The site on this target, an acyl carrier protein from an unclassified member of the Bacillota, poses a mixed chemical problem. A patch rich in leucine lies among acidic, basic and hydroxyl-bearing side chains, so a binder must cover nonpolar surface while finding partners for the polar groups it displaces from water. All structures and binding effects here come from a model's calculations, not from measurement.

Target sequence: MKSVIRRSVMIERIRLVFSEATHINEDRLTMESRIKEDLLLDSLTTLELILDLEGEFDIQIHTRELEKLKTFGDVVAIIESKTA

Starting minibinder: RYSRARILNILQALLAWYKRNGDEEGVEEALQLIEEVVEEIEEDGDEEEKEAAEEILKIVKKLLKK

In silico complex, binder last:
């Protein structure tokens, strides 16, 4: 029960940071939303997003993980794997 | 606060991703950002930053020739 609530809170934090960095409404950020094809992020915005996420959660996203990112859900999974 | 070496590593990863997916516009965007950061490092970077910039440019060169 508490872990479900903690995950929900964390996902909303990720959604907020994502929305603020990209200017995309939070309601467009579903687990299946494709970063390039659906959300149409350019290179500078994607860079700023990655840096903002690293700062918010005090993590470092490795190059190999960045190469695998396709969806908002992939972002969530990476951050989950790096936080307690 | 971000290091310029970290920024270059992220941009190189995005470049590789765009190249793999055939996104020519993304490749051009990422390359331009990389060049801007490298120029900044060449102007006022320390030795570690200059070494990082050289290493990233080699990786980028190989990526662009595929």
């Amino acid at each position: 029960m508490k872990s479900v609530i903690r995950r929900s809170v964390m996902i909303e934090r990720i959604r907020l940071v994502f929305s603020e960095a990209t200017h995309i409404n939070e309601d467009r950020l579903t687990m299946e939303s494709r970063i390039k094809e659906d959300l149409l992020l350019d290179s500078l915005t994607t860079l700023e997003l990655i840096l903002d996420l690293e700062g918010e959660f005090d993590i470092q996203i490795h190059t190999r993980e960045l190469e695998k990112l396709k969806t908002f859900g992939d972002v969530v999974a990476i951050i989950e794997s790096k936080t307690a | 606060r971000y290091s310029r070496a970290r920024i270059l590593n992220i941009l190189q990863a995005l470049l590789a991703w765009y190249k793999r997916n055939g996104d020519e516009e993304g490749v051009e965007e990422a390359l331009q950002l990389i060049e801007e950061v490298v120029e900044e490092i060449e102007e006022d970077g320390d030795e570690e930053e200059k070494e990082a910039a050289e290493e990233i440019l080699k990786i980028v060169k190989k990526l662009l020739k595929k």

The binder's first helix lays Ile7, Ile10 and Leu11 against the target's Leu47, while its second helix meets the target's Ser43 and Leu44. This design is the initial running best. Each substitution below is in the binder, and the contact partners named belong to the target.

## Candidate 1

Three substitutions fall in the first helix: Arg6 to Tyr, Leu11 to Lys and Tyr18 to Phe. Arg6 forms a salt bridge with Glu54 and a hydrogen bond to the Ile61 backbone, Leu11 rests on Leu47, and Tyr18 touches Lys36 and hydrogen-bonds to Ser43. The candidate underperforms badly in silico, with no reliable binding geometry. Lost polar bonds and a charge beside Leu47 are both plausible causes.

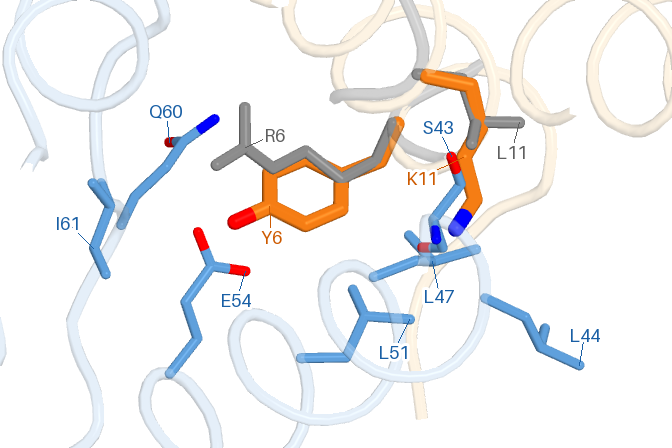
Arg6 to Tyr and Leu11 to Lys, overlaid on the earlier pose near Glu54 and Leu47, with old side chains gray, new ones orange and target residues blue. These views use one predicted model apiece and draw its polar contacts as dashes; only those that persist from model to model count as bonds in the text.

## Candidate 2

Next come Ala13 to Glu and Arg20 to Leu, both in the first helix. Ala13 sits against Thr63 and Leu66, and Arg20 grazes Glu67. The pair is computed to be highly unfavorable, and the binder's placement becomes uncertain. Glutamate may be too large for this spot, or repelled by Glu67.

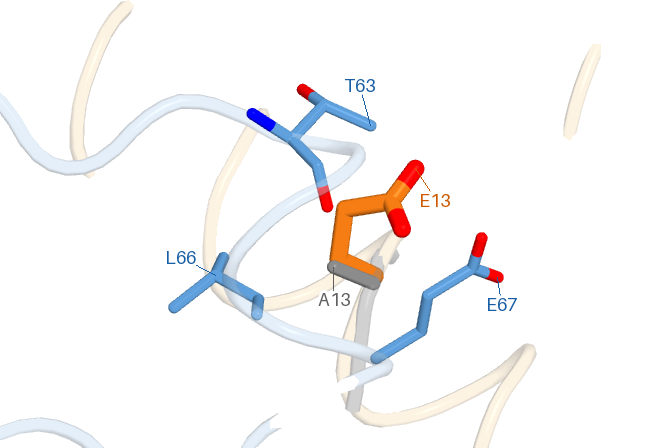
Ala13 to Glu, with the target's Thr63, Leu66 and Glu67.

## Candidate 3

Ala13 to Ile revisits the contact with Thr63 and Leu66, alongside Ala30 to Gly in the second helix, where alanine brushes Ser43. A much weaker binder is expected, and no dependable pose emerges. Position 13 may lack room even for a nonpolar branch, though glycine could also loosen the second helix.

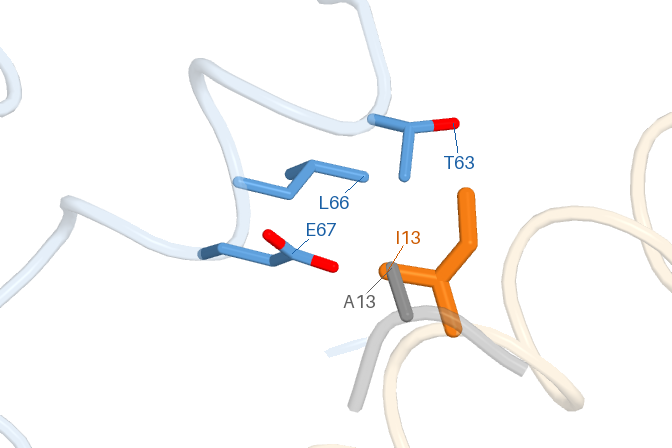
Ala13 to Ile, beside the target's Thr63 and Leu66.

## Candidate 4

This candidate combines Arg6 to Gln, Leu11 to Gly and Gln12 to Glu. The original residues bond to Glu54 and Ile61, cover Leu47 and skim Thr63, respectively. The combination is predicted to impair binding, and its pose is uncertain. Glutamine cannot make a salt bridge and glycine has no side chain to pack, so either could be responsible.

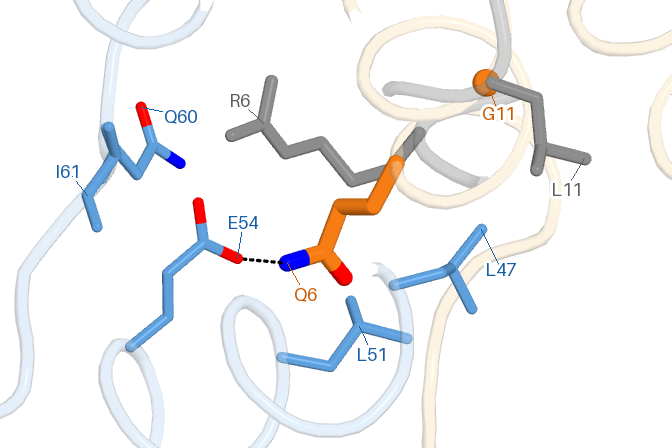
Arg6 to Gln and Leu11 to Gly, near the target's Glu54 and Leu47.

## Candidate 5

The substitutions are Ala16 to Val, Arg20 to Glu and Glu29 to Lys. The first two positions lightly touch Glu67, while Glu29, in the second helix, hydrogen-bonds to Ser43 through contacts that include its backbone. Together they are predicted to be harmful. Val16 packs against Glu67 and Tyr18 gains contacts with Ser43, but Lys29 hardly reaches that serine. Its lost hydrogen bonds, or the acidic Glu20 near Glu67, may outweigh the gains.

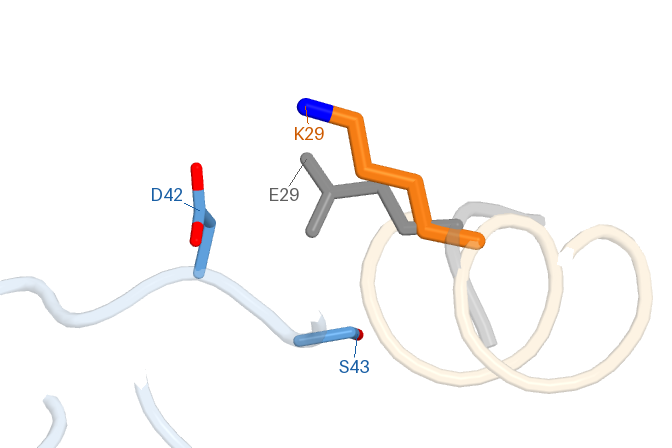
Glu29 to Lys, with the target's Asp42 and Ser43.

## Candidate 6

Tyr2 to Met, Ile10 to Tyr and Glu29 to Ser arrive together. Tyr2, in the opening loop, leans on Leu51; Ile10 nestles among Leu47, Ile50, Leu51 and Leu66; Glu29 bonds to Ser43. The result is computed to be strongly unfavorable, without a credible pose. One suspect is Tyr10, which brings a bulky ring and a hydroxyl into a nonpolar hollow.

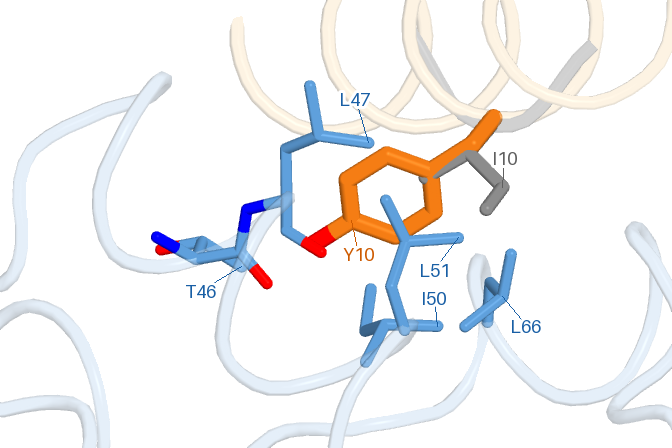
Ile10 to Tyr, overlaid on the earlier pose among the target's Leu47, Ile50, Leu51 and Leu66.

## Candidate 7

Here the first helix takes Arg6 to Phe, Leu14 to Ile and Tyr18 to Leu. Arg6 holds Glu54 and Ile61, Leu14 lies against Thr46, and Tyr18 contacts Lys36 and Ser43. In silico the candidate underperforms by a wide margin and finds no convincing placement. Neither Phe6 nor Leu18 can make side-chain hydrogen bonds, which may explain the loss.

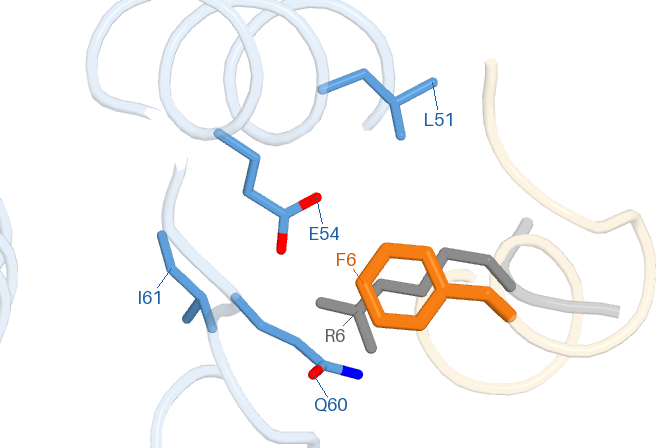
Arg6 to Phe, near the target's Glu54 and Ile61.

## Candidate 8

Tyr2 to Ile accompanies Asp23 to Gly and Gly26 to Leu. Tyr2 covers Leu51, Asp23 pairs with Lys36 from the loop between the first two helices, and Gly26 just reaches Ser43 from the second helix. Binding is predicted to be severely impaired, with the pose unresolved. Removing the salt bridge is one possible reason.

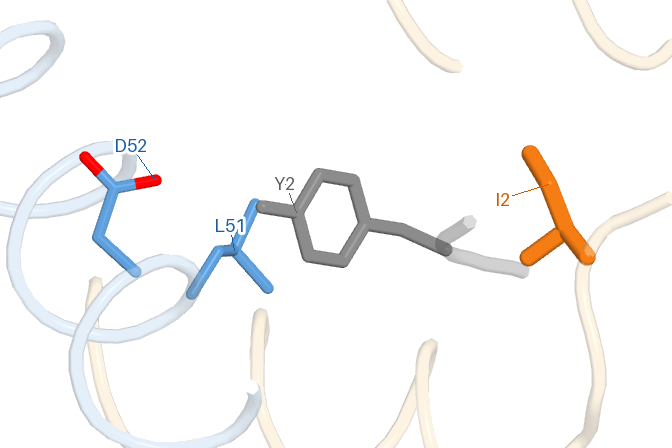
Tyr2 to Ile, overlaid on the earlier pose beside the target's Leu51 and Asp52.

## Candidate 9

Tyr2 to Phe and Asp23 to Gly again alter the partners of Leu51 and Lys36. This too is expected to be a far weaker binder, and the model cannot place it with confidence. Since phenylalanine keeps the ring, suspicion falls on the missing aspartate, although that substitution is never tested alone.

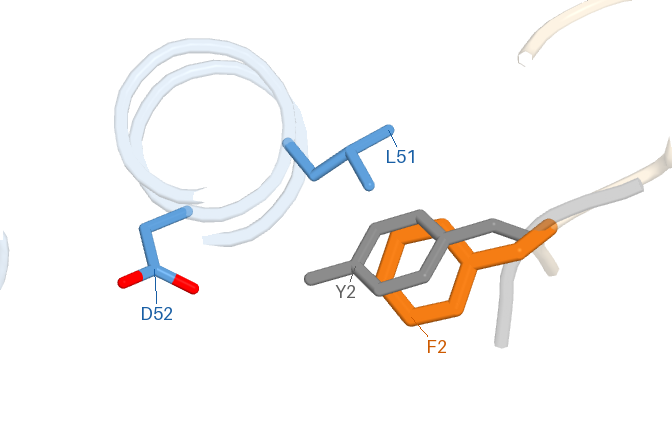
Tyr2 to Phe, with the target's Leu51 and Asp52.

## Candidate 10

Arg6 to Tyr is paired with Leu11 to Arg, replacing the bonds to Glu54 and Ile61 and the packing against Leu47. The pair is predicted to be very harmful and yields no trustworthy pose. As in Candidate 1, a salt bridge is removed and a charge is put beside nonpolar surface, and their likely costs cannot be separated.

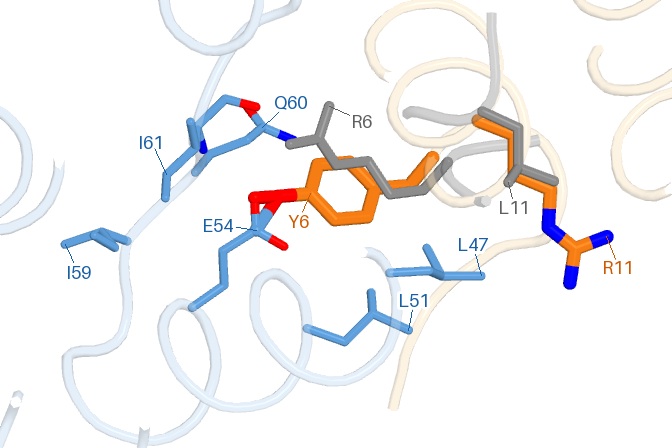
Arg6 to Tyr and Leu11 to Arg, near the target's Glu54, Ile61 and Leu47.

## Candidate 11

Trp17 to Ile, in the first helix, joins Gly26 to Leu and Ala30 to Ser in the second. Trp17 touches Lys36 and Glu67 and hydrogen-bonds to the Leu69 backbone, while the two small residues only skim Ser43. The candidate greatly outperforms the starting design in silico and becomes the running best, with all three substitutions carried forward.

Ile17 now packs against Leu66 and Glu67, Leu26 meets Asp42 and bonds to Ser43 through its backbone, and Ser30 also hydrogen-bonds to Ser43. Ile10 and Ala13 lose touch with Leu66, Tyr18 loses its hydrogen bond, and Glu29 lies close to the like-charged Asp42. A closer fit around Ser43 and Leu66 probably compensates, but no single substitution can take the credit. Leu26 also appeared in Candidate 8, so its companions evidently matter.

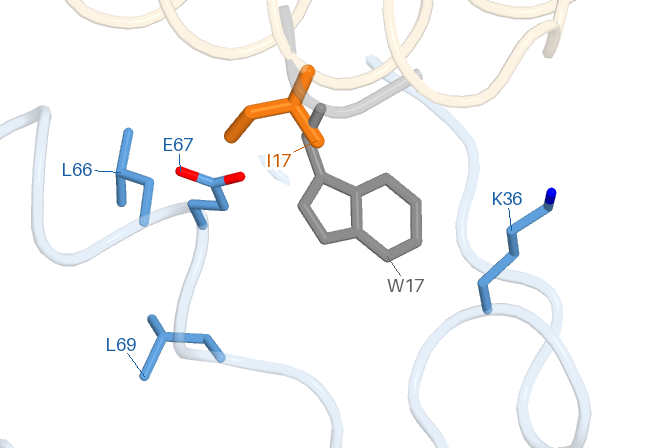
Trp17 to Ile, among the target's Lys36, Leu66, Glu67 and Leu69.

## Candidate 12

The second helix receives Glu29 to Leu and Leu33 to Phe. Glu29 contacts Asp42 and Ser43, hydrogen-bonding to the serine's backbone, and Leu33 rests on Ser43 and Leu44. Against the new running best, the pair is computed to be very unfavorable. Phe33 keeps both partners, but Leu29 retains only Asp42. Removing the charge clash apparently does not make up for the lost hydrogen bond or the bulkier ring.

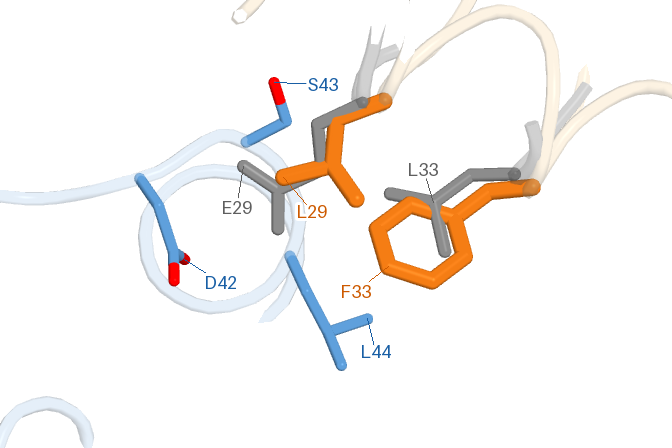
Glu29 to Leu and Leu33 to Phe, with the target's Asp42, Ser43 and Leu44.

## Candidate 13

Leu14 to Arg comes with Arg20 to Lys. Leu14 packs against Thr46, and Arg20 now forms a salt bridge with Glu67. The prediction is a far weaker binder with no settled pose. Lysine preserves the charge at position 20, so a long, charged Arg14 near the nonpolar patch seems the likelier cause.

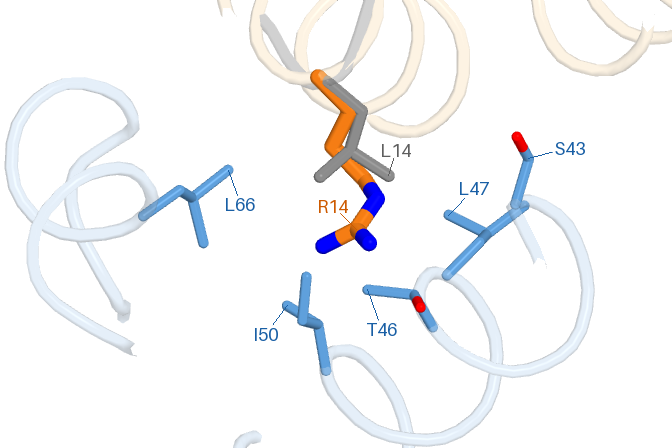
Leu14 to Arg, overlaid on the earlier pose near the target's Thr46, Leu47 and Ile50.

## Candidate 14

Asn21 to Glu changes a first-helix residue with no steady contact, and Glu29 to Gln changes the one that bonds to Ser43 beside Asp42. The pair is predicted to improve binding, and both substitutions pass into the running best.

Glu21 forms salt bridges with Lys36 and Lys70. Gln29 keeps the bond to the Ser43 backbone and adds one to Asp42, while Leu26 trades its backbone hydrogen bond for packing against Lys36. Both substitutions plausibly help: one supplies a complementary charge, and the other swaps a repelled acid for an amide that can donate a hydrogen bond.

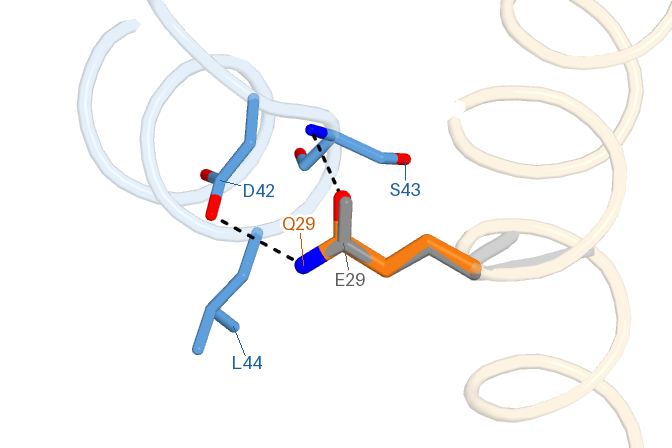
Glu29 to Gln, beside the target's Asp42 and Ser43.

## Candidate 15

Leu11 to Ser and Ser30 to Tyr replace a residue covering Leu47 and one hydrogen-bonded to Ser43. The candidate markedly underperforms the running best in silico. Ser11 scarcely reaches Leu47, Tyr30 presses on Ser43 without the hydrogen bond, and Leu14, Tyr18 and Leu26 each lose a contact. The large ring may prop the surfaces apart while the small serine leaves a gap.

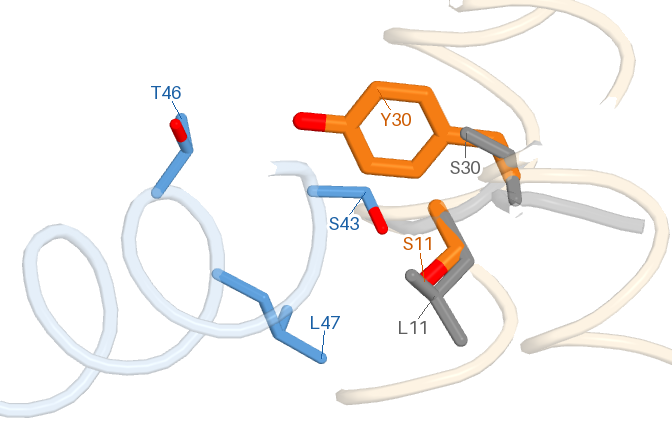
Leu11 to Ser and Ser30 to Tyr, with the target's Leu47 and Ser43.

## Candidate 16

Leu11 to Phe and Ala13 to Leu enlarge the residues facing Leu47 and Thr63. Their combined effect is predicted to be strongly harmful. The binder shifts: Phe11 still meets Leu47, but Leu13 has no steady partner and Arg20 loses its salt bridge with Glu67. The added bulk probably does not fit the earlier arrangement.

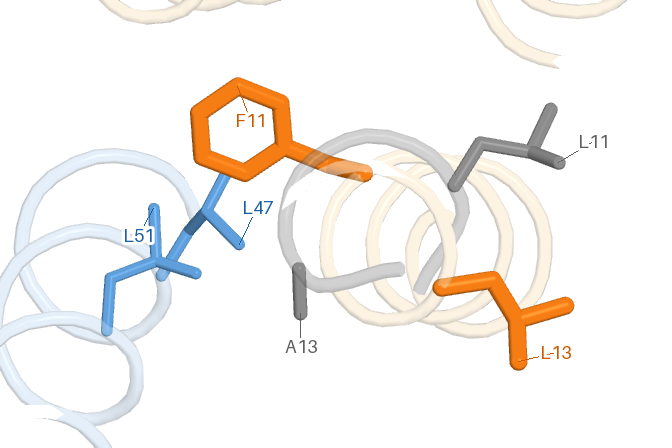
Leu11 to Phe and Ala13 to Leu, with the old binder overlaid on the new pose near the target's Leu47 and Leu51.

## What the target asks of a binder

The best design overall is Candidate 14, which carries Trp17 to Ile, Asn21 to Glu, Gly26 to Leu, Glu29 to Gln and Ala30 to Ser. Its interface is modelled with confidence, and it is expected to bind much more strongly than the starting design.

Final sequence: RYSRARILNILQALLAIYKREGDEELVEQSLQLIEEVVEEIEEDGDEEEKEAAEEILKIVKKLLKK

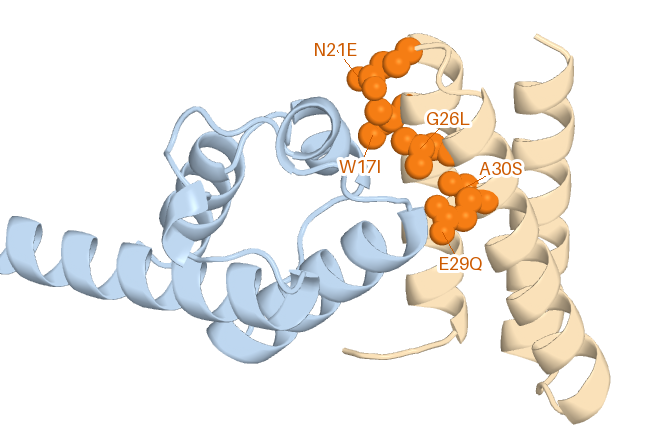
The final complex, with the target pale blue, the binder pale orange and side chains that differ from the start as orange spheres.

Because substitutions came in groups, preferences at single positions remain inferences. The predictions favor an aliphatic center, with the binder's Ile7, Ile10, Leu11 and Leu14 covering the target's Thr46, Leu47, Ile50 and Leu51. Tyr2 and Leu33 flank it, Ile17 reaches the target's Leu66, and position 13 stays small.

Around that center, they favor matched charges: the binder's Arg6 and Arg20 for the target's Glu54 and Glu67, Glu21 for its Lys36 and Lys70, and Asp23 for its Lys36. The target's Asp42 and Ser43 appear best served by packing from Leu26 and neutral hydrogen bonds from Gln29 and Ser30.

The predictions argue against charges at binder positions 11 and 14, extra bulk at 10, 11 and 13, a large ring at 30, and a much smaller residue at 11. They also disfavor giving up the salt bridges at 6 and 23 or the hydrogen bonding at 29.